# Mutating a minibinder against pyrrolidone-carboxylate peptidase 1

Target, pyrrolidone-carboxylate peptidase 1: MKTVLITAFEPFDGEAINPSWESVRQLQNQQLSGAHIETRQLPCVFNTSLTCLYAAIDEIQPELVIAVGQAGGRPDITVERIAININDARIPDNQGNQPIDTPIVATGPAAYFSTLPIKAIVSGLQTAGVPASISQSAGTYICNHVMYGLLHHLALTYPKVRGGLVRGGFIHIPYLPEQAVKHPGTPSMALETITMALKIAINQALENSGDIAISGGMTH

Starting binder: SDRDEVLRIFREGMRNAGIDPEAIARFDAQAEGADPVEILLPLLEMNEQFYDILRAMSPEDRERLLDLFSDEDGEAFRILLRVQFSRDPLESR

Predicted starting complex, target first:
């Protein structure tokens, strides 16, 4: 049976919740399209988040990894196209680390591209009535850090010569309404809609696993 | 325009780095109608050649390029470019 790893984050920056965990934990131990769903909550701590992620990957041996994070102020579910090799934290993380202008991997490439079927995911979400779009930047904080480190790890552990069978990427989600109350004028999305969106994203990624080759450096 | 200036800088960097003229022509074709971030995305896929292109840029063009990625949508990429220009051992040289 295929196993999907979906990760989320702990609350950070004074928030009482993180919508990524509130939605992702709804999926724990479910089966979607014949795949078993494993969930993990990552610390909002530079480097430690990746250590935890890599340990989860080693334990679970997933065929698909999707990390989910909060993007307050965005009205859509946004599927990230690219992660860049930069930490530049505007605020401290949950342990007081604030890396500025440092690489995530000192010898790594400038960027990694999502290996998820990002167009199929966005199309499936839009067809289901969920606002969704492709994002060109995951920022330079914990979310980008985790996306870059994830894709770097998958590229080293499951290179094309070994079939390249484990794919991964990052999805940003809006605030929940209860968070938006504290930020007047900020868009939000109901927890049930976000949870449905994540299920659609997983199903699209599983359905398109054999047919989506972004290899060869193609761009949209 | 900002798009045209980004294209000029990268095209010249590609020539200076010895990038194959056919690859430069494909870059030009892909960049038609693109904004600055969209121009950068295919270059990032070039991996080691991307670093070679940046190293081949003049100091003036490096400074100009950073200014061209100053808006909110370009900020993460401006930081990437700035850090890469300052880096190493050639930070050193």
């Amino acid at each position: 049976m295929k196993t999907v790893l979906i990760t989320a984050f702990e609350p950070f920056d004074g928030e009482a919740i993180n919508p990524s965990w509130e939605s992702v934990r709804q999926l724990q131990n479910q089966q979607l399209s014949g795949a078993h769903i494993e969930t993990r909550q990552l610390p909002c701590v530079f480097n430690t988040s990746l250590t935890c992620l890599y340990a989860a990957i080693d334990e679970i041996q997933p065929e698909l990894v999707i990390a989910v994070g909060q993007a307050g102020g965005r009205p859509d579910i946004t599927v990230e196209r690219i992660a860049i090799n930069i930490n530049d934290a505007r605020i401290p993380d949950n342990q007081g680390n604030q890396p500025i202008d440092t690489p995530i991997v000192a010898t790594g490439p400038a960027a990694y591209f999502s290996t998820l079927p990002i167009k199929a995911i966005v199309s499936g979400l839009q067809t289901a009535g969920v606002p969704a779009s492709i994002s060109q930047s995951a920022g330079t904080y914990i979310c980008n850090h985790v996306m870059y480190g994830l894709l770097h790890h998958l590229a080293l552990t499951y290179p094309k010569v070994r079939g390249g069978l484990v794919r991964g990427g990052f999805i940003h989600i809006p605030y929940l309404p209860e968070q938006a109350v504290k930020h007047p004028g900020t868009p939000s999305m109901a927890l049930e809609t976000i949870t449905m969106a994540l299920k659609i994203a997983i199903n699209q990624a599983l359905e398109n696993s054999g047919d989506i080759a972004i290899s060869g450096g193609m761009t949209h | 325009s900002d798009r045209d200036e980004v294209l000029r800088i990268f095209r010249e960097g590609m020539r200076n780095a010895g990038i194959d003229p056919e690859a430069i022509a494909r870059f030009d074709a892909q960049a038609e109608g693109a904004d600055p971030v969209e121009i950068l995305l295919p270059l990032l896929e070039m991996n080691e050649q991307f670093y070679d292109i940046l190293r081949a840029m003049s100091p003036e063009d490096r400074e100009r390029l950073l200014d061209l990625f100053s808006d909110e949508d370009g900020e993460a990429f401006r930081i990437l470019l700035r850090v890469q220009f300052s880096r190493d051992p050639l930070e050193s040289r």

Every structure and binding effect described here is computed rather than measured.

1. L41E with F77W gives a large predicted decline in affinity from the reference, meaning the best design so far, here the starting binder. Binder Leu41 rests against target Ile82 and Phe113, whereas Glu41 keeps only Phe113. Binder Trp77 retains the contacts of Phe77 with target Ile82 and Ile84 but trades Gln136 for Ala111, and the binder shifts. A charge on a nonpolar surface or the bulkier ring could be responsible.

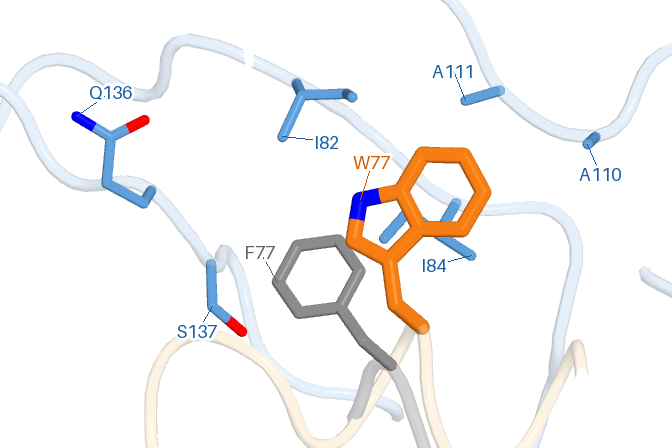
F77W near target Ile82, Ile84, Ala111 and Gln136, with the old side chain gray, the new one orange and target residues blue. Each close-up shows one of several predicted models, with close polar atoms joined by dashes; a bond that most other predictions lack is treated as absent in the text.

2. E75N with A76G sends predicted affinity sharply down. In the reference, binder Glu75 forms a salt bridge with target Arg90, and binder Ala76 grazes target Ile84, Ser137, Gly139 and Thr140. The variant cannot be placed reliably on the target. Asparagine lacks the charge for that bridge and glycine tends to loosen helices, so either may contribute.

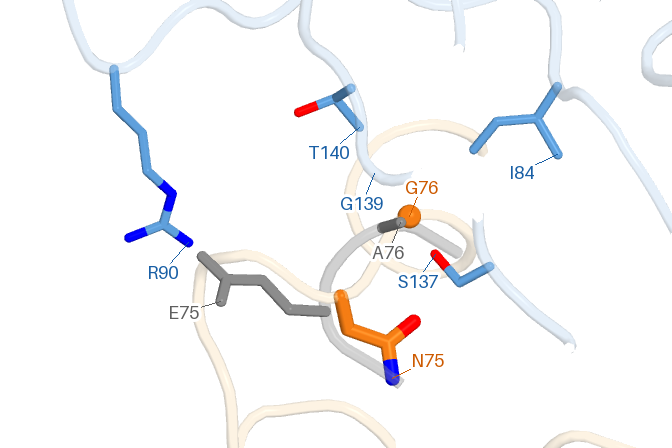
E75N and A76G, overlaid on the reference pose, near target Ile84, Arg90 and Ser137.

3. Were the binder to take on R62Q, the expected result would be a large loss of binding. Binder Arg62, in helix 5, makes no consistent contact with the target, yet the variant has no dependable bound position. The contacts do not explain this result.

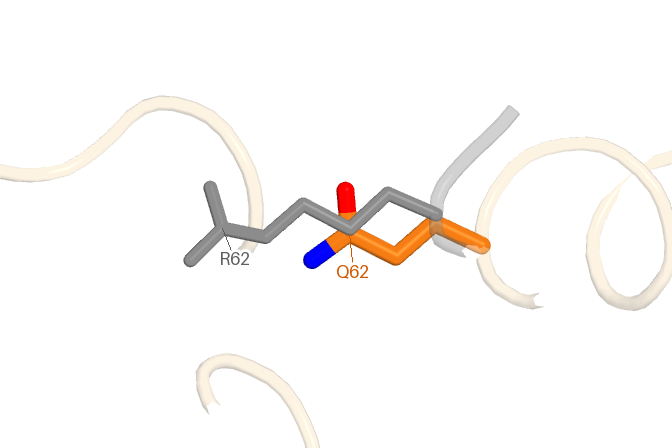
R62Q, with no target residue close enough to be drawn.

4. Given F77Q, the model expects greatly diminished binding. Binder Phe77, in helix 6, lies against target Ile82, Ile84 and Gln136, and with glutamine the binding mode becomes uncertain. The target's isoleucines probably need a nonpolar partner, a role that an amide fills poorly.

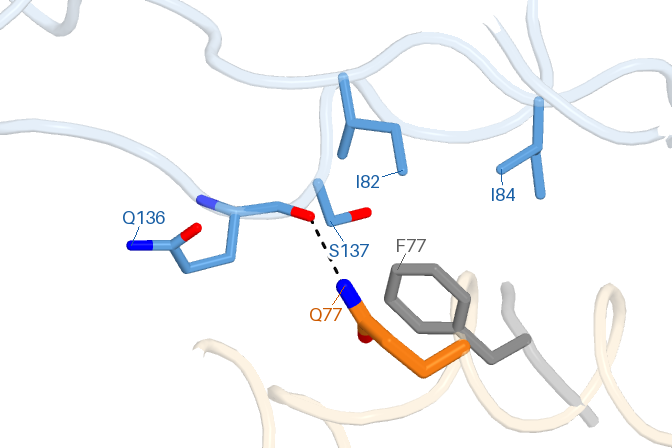
F77Q near target Ile82, Ile84, Gln136 and Ser137.

5. Following N47M and Y51M, modelled binding is much reduced. Binder Asn47, in a loop, only brushes target Pro109, while binder Tyr51, in helix 4, leans on target Ala110 and hydrogen-bonds to the backbone of Gly108 and Ala110. The variant yields no trustworthy complex. Losing the tyrosine's hydroxyl and ring is a plausible cause, although N47M may share the blame.

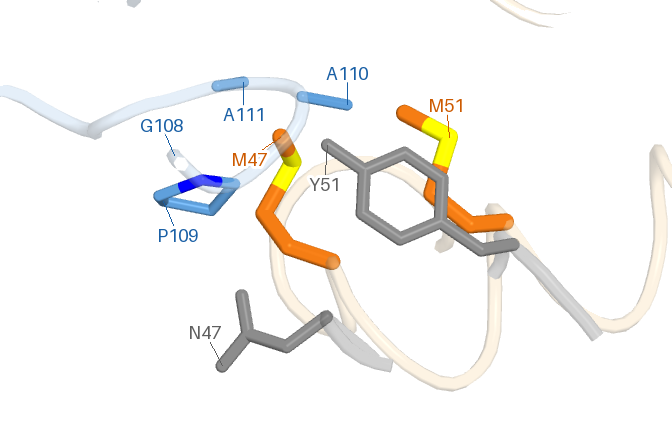
N47M and Y51M, overlaid on the reference pose, near target Gly108, Pro109 and Ala110.

6. For F50Y, the computed outcome is strongly negative for binding. Binder Phe50, in helix 4, sits against target Ala110, and adding just a hydroxyl leaves the binder's placement in doubt. The site may have no room or hydrogen-bond partner for that polar group.

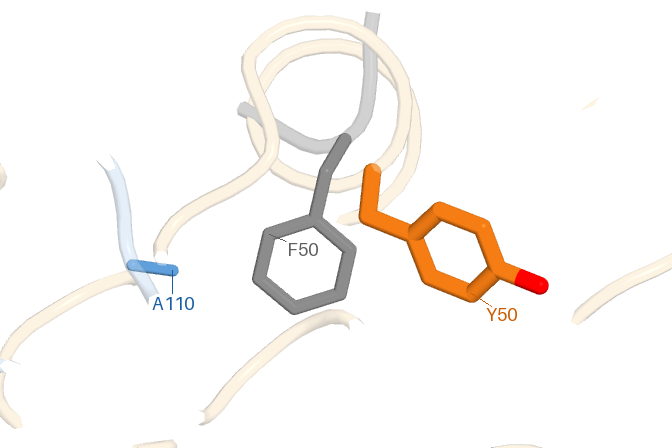
F50Y, overlaid on the reference pose, beside target Ala110.

7. A76P brings a predicted improvement in affinity and is carried forward in the new reference. Like the alanine, binder Pro76 lightly touches target Ile84, Ser137 and Thr140, though no longer Gly139, so the contacts do not account for the gain. Proline restricts the backbone and may steady this part of helix 6, which would also fit the poor showing of the variant containing flexible Gly76.

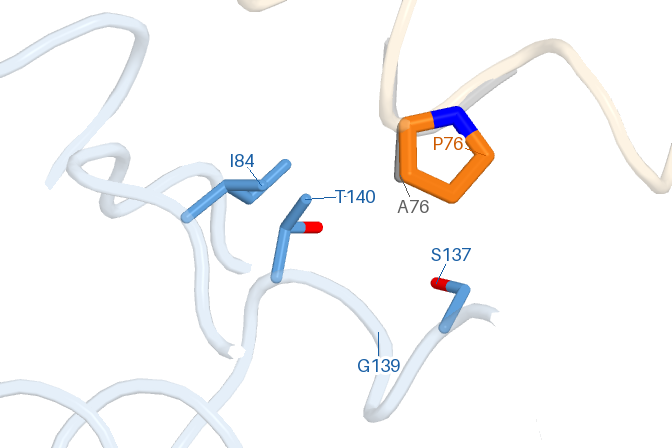
A76P near target Ile84, Ser137, Gly139 and Thr140.

8. With Q30D and D88I, predicted affinity is far down. Neither binder position, 30 in helix 2 or 88 in a loop, holds a lasting target contact before or after. Elsewhere, binder Leu44 loses target Ile82, and binder Tyr51 loses target Pro109 and its hydrogen bond to Gly108. The effect appears indirect and cannot be assigned to either mutation.

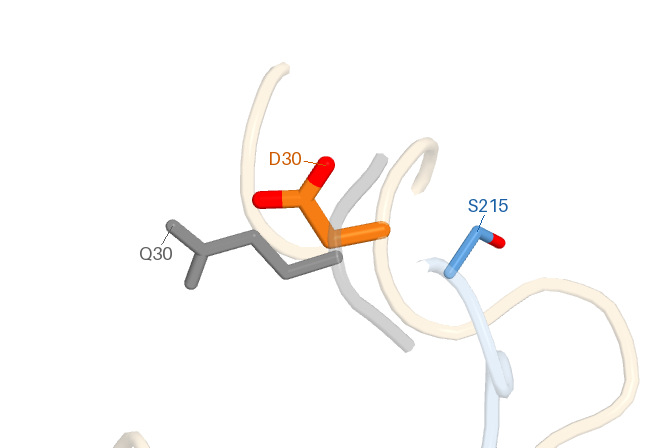
Q30D near target Ser215.

9. Introducing Q30K and E45R would be expected to cost much of the binding. Binder Gln30 has no regular target partner, while binder Glu45, in helix 3, lies against target Phe113. No reliable arrangement emerges for the variant. A long, positive side chain may fit poorly at position 45, but Lys30 cannot be ruled out.

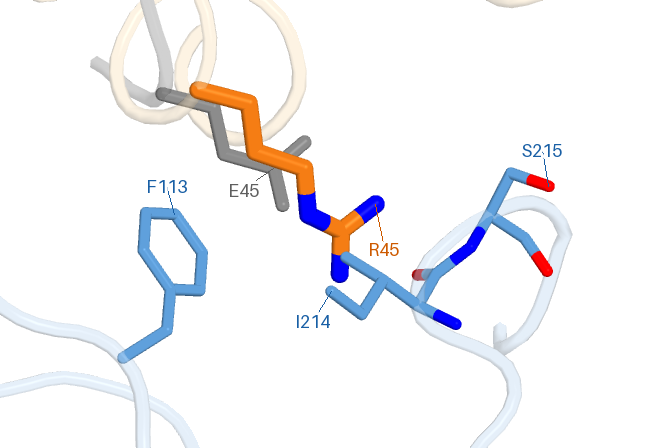
E45R, overlaid on the reference pose, near target Phe113, Ile214 and Ser215.

10. Given L41I, the model expects essentially unaltered binding, and the reference stays as it is. Binder Ile41, in helix 3, preserves leucine's contacts with target Ile82 and Phe113 and adds Gln136. The site seems to accept either branched hydrocarbon, and an extra contact need not mean a better design.

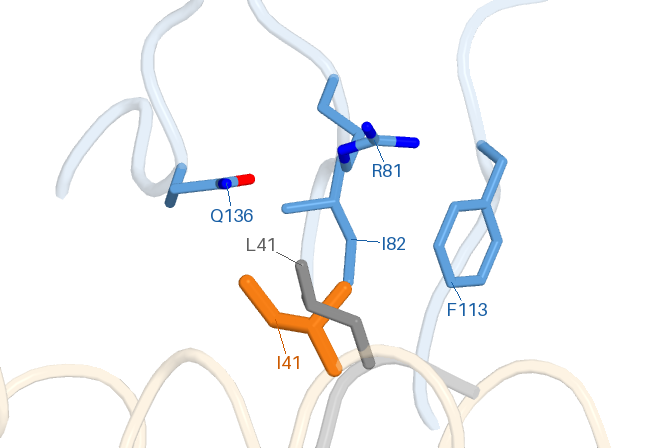
L41I near target Arg81, Ile82, Phe113 and Gln136.

11. Following L80I and V83F, modelled binding falls steeply. In helix 6, binder Leu80 covers target Ile84, Ile86 and Ala110, and binder Val83 meets target Ile86 and Asp101. The variant finds no convincing position on the target. Both replacements are nonpolar, so shape is the likelier problem: isoleucine branches closer to the backbone than leucine, and phenylalanine is much larger than valine.

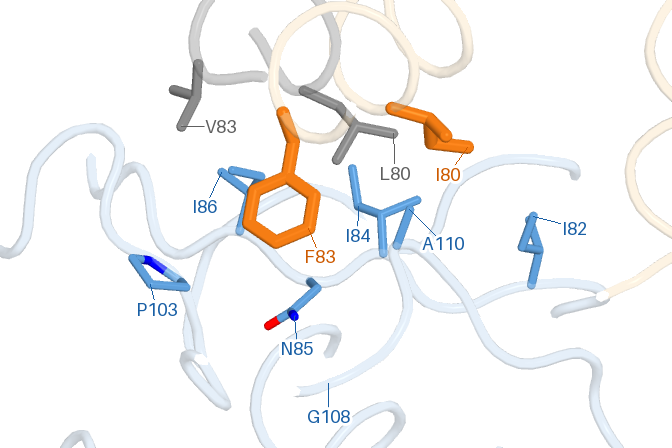
L80I and V83F near target Ile84, Ile86, Pro103 and Ala110.

12. For L41I with L44N, the computed effect on binding is heavily negative. Binder Leu44, in helix 3, spans target Ile82, Ala111 and Phe113, whereas Asn44 keeps only Ala111, adding a hydrogen bond to its backbone. Binder Ile41 loses target Ile82, and binder Tyr51 loses its hydrogen bond to target Ala110. New contacts, including a salt bridge from binder Glu38 to target Arg81, do not compensate. Since L41I alone is about neutral, L44N is the likely cause, probably through lost nonpolar packing.

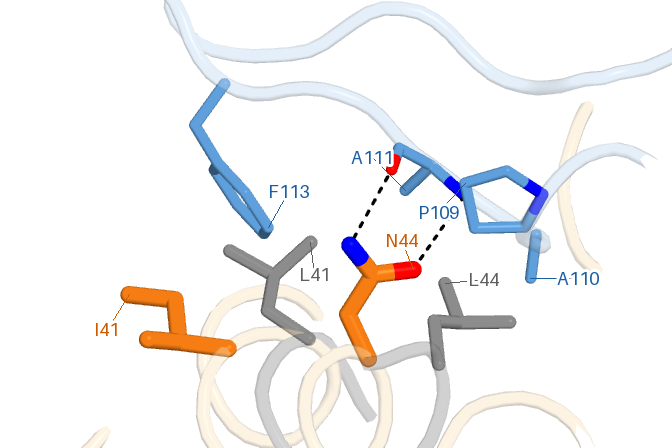
L41I and L44N, with the reference binder overlaid on the new pose, near target Pro109, Ala110, Ala111 and Phe113.

13. E45G with Y51D gives a predicted decline in affinity. Binder Gly45 only skims target Phe113, and binder Leu44 loses that residue too. Binder Asp51 keeps none of the tyrosine's hold on the target loop from Gly108 to Ala110. Aspartate may be too short to reach it, although this variant does not separate the mutations.

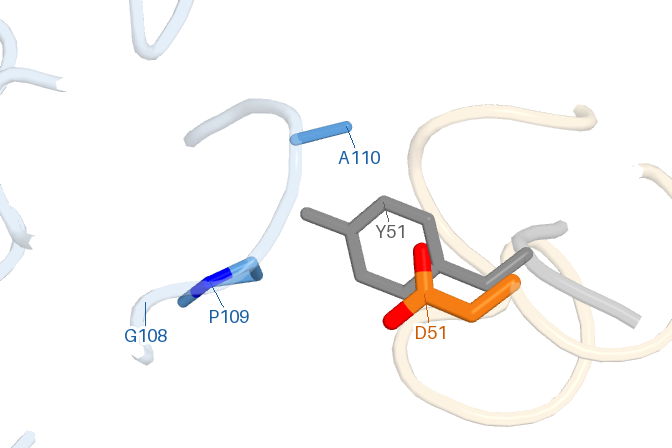
Y51D near target Gly108, Pro109 and Ala110.

14. Y51H sends predicted affinity far down. Binder His51 sustains neither the backbone hydrogen bonds to target Gly108 and Ala110 nor the packing against Pro109 and Ala110. Binder Gln84 and Arg87 pick up contacts with that loop without making good the loss. Tyrosine's combination of reach, ring and hydroxyl appears to matter, since the methionine and aspartate variants also fare poorly.

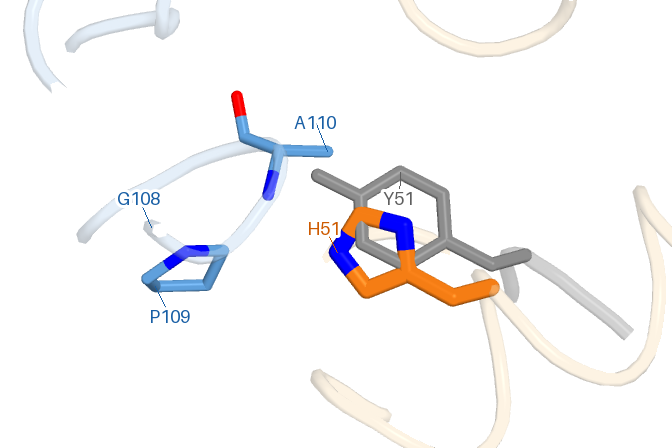
Y51H near target Gly108, Pro109 and Ala110.

15. Were the binder to adopt I79K, the predicted result would be a large loss of binding. Binder Ile79, in helix 6, touches target Ile86 and Asp88, while Lys79 forms a salt bridge with Asp88 but gives up Ile86. Charged groups pay a price for shedding water, so the bridge may be worth less than the nonpolar contact it replaces.

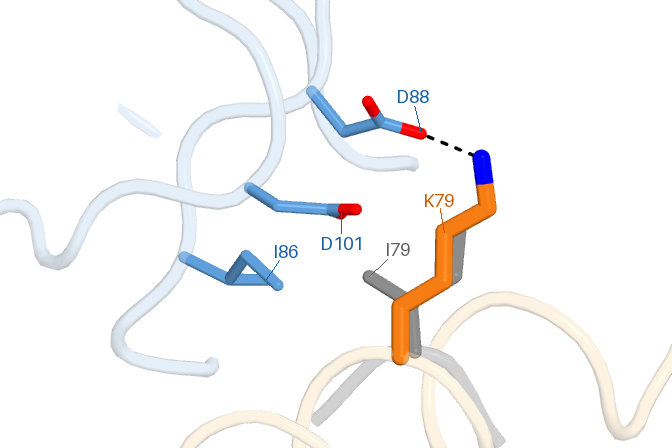
I79K near target Ile86, Asp88 and Asp101.

16. Given L41I and E45G, the model expects improved binding, and both join A76P in the reference. Binder Ile41 again adds target Gln136 to Ile82 and Phe113, while binder Gly45 retains only a trace of glutamate's contact with Phe113. Binder Leu44 loses target Phe113, and binder Leu80 loses target Ala110. Because L41I alone changes little, E45G appears to make the difference, at least alongside Ile41. The contacts do not show why, though removing a charge beside a nonpolar surface may help.

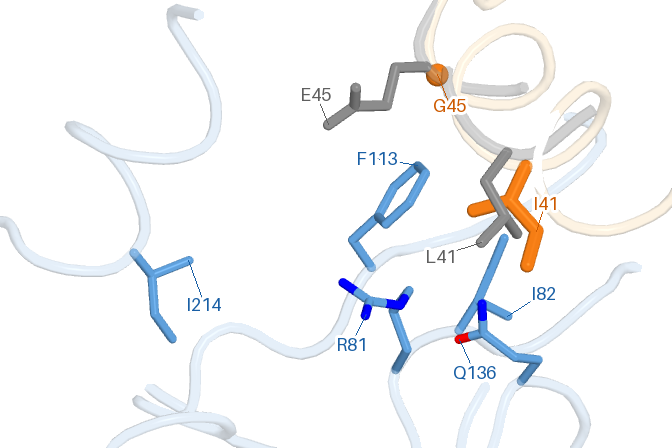
L41I and E45G near target Ile82, Phe113, Gln136 and Ile214.

17. Following F50Y and I53T, modelled binding is greatly reduced. Binder Phe50 rests on target Ala110, while binder Ile53, also in helix 4, makes no persistent target contact. The variant's bound position is unresolved. F50Y alone has the same effect on the starting binder, so it may be sufficient here, leaving the role of I53T unknown.

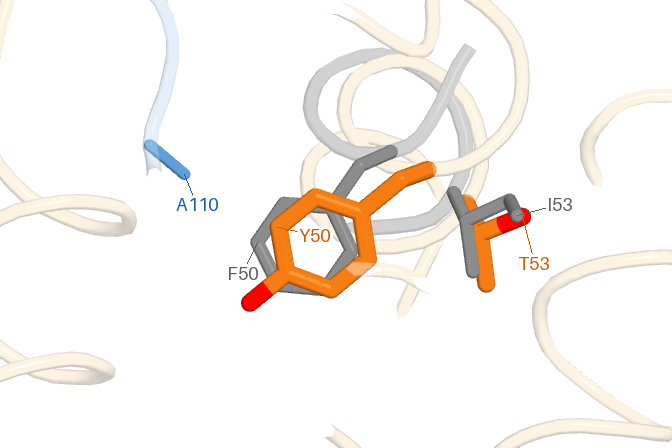
F50Y and I53T, overlaid on the reference pose, with target Ala110.

The best design overall is variant 16, which carries L41I, E45G and A76P. It has a confidently modelled interface and is predicted to bind far better than the starting binder.

Final sequence: SDRDEVLRIFREGMRNAGIDPEAIARFDAQAEGADPVEILIPLLGMNEQFYDILRAMSPEDRERLLDLFSDEDGEPFRILLRVQFSRDPLESR

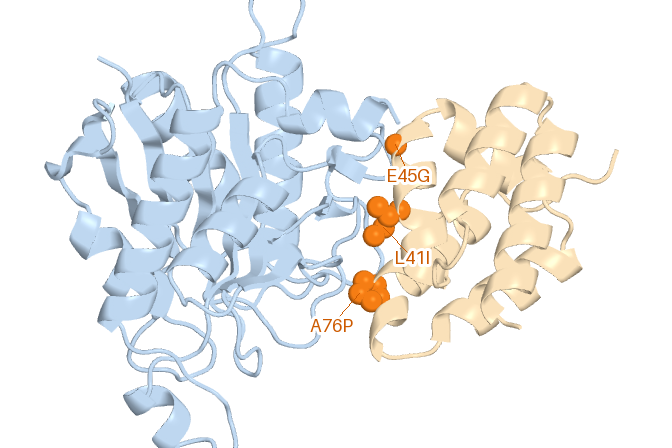
The whole final complex, with the target pale blue, the binder pale orange and the mutations L41I, E45G and A76P as orange spheres.

The predictions favor a binder that covers the target's nonpolar residues with well-fitted nonpolar side chains. In binder helix 3, that means isoleucine or leucine at 41 against target Ile82 and Phe113, and Leu44 against target Ile82 and Ala111. In binder helix 6, Phe77, Ile79, Leu80 and Val83 together cover target Ile84 and Ile86. The target loop from Gly108 to Ala110 favors aromatic partners: binder Phe50 for packing, and binder Tyr51 for both packing and backbone hydrogen bonds. Binder Arg82 pairs with target Asp101 and binder Arg87 bonds to the backbone of target Ala106, though no variant tests either.

The predictions also favor proline at binder position 76, glycine at 45 alongside Ile41, and keeping Arg62, although these touch the target little or not at all. They argue against putting polar or charged groups at the nonpolar positions, replacing Tyr51, reshaping Leu80 and Val83 together, or giving up nonpolar packing to gain a hydrogen bond or salt bridge.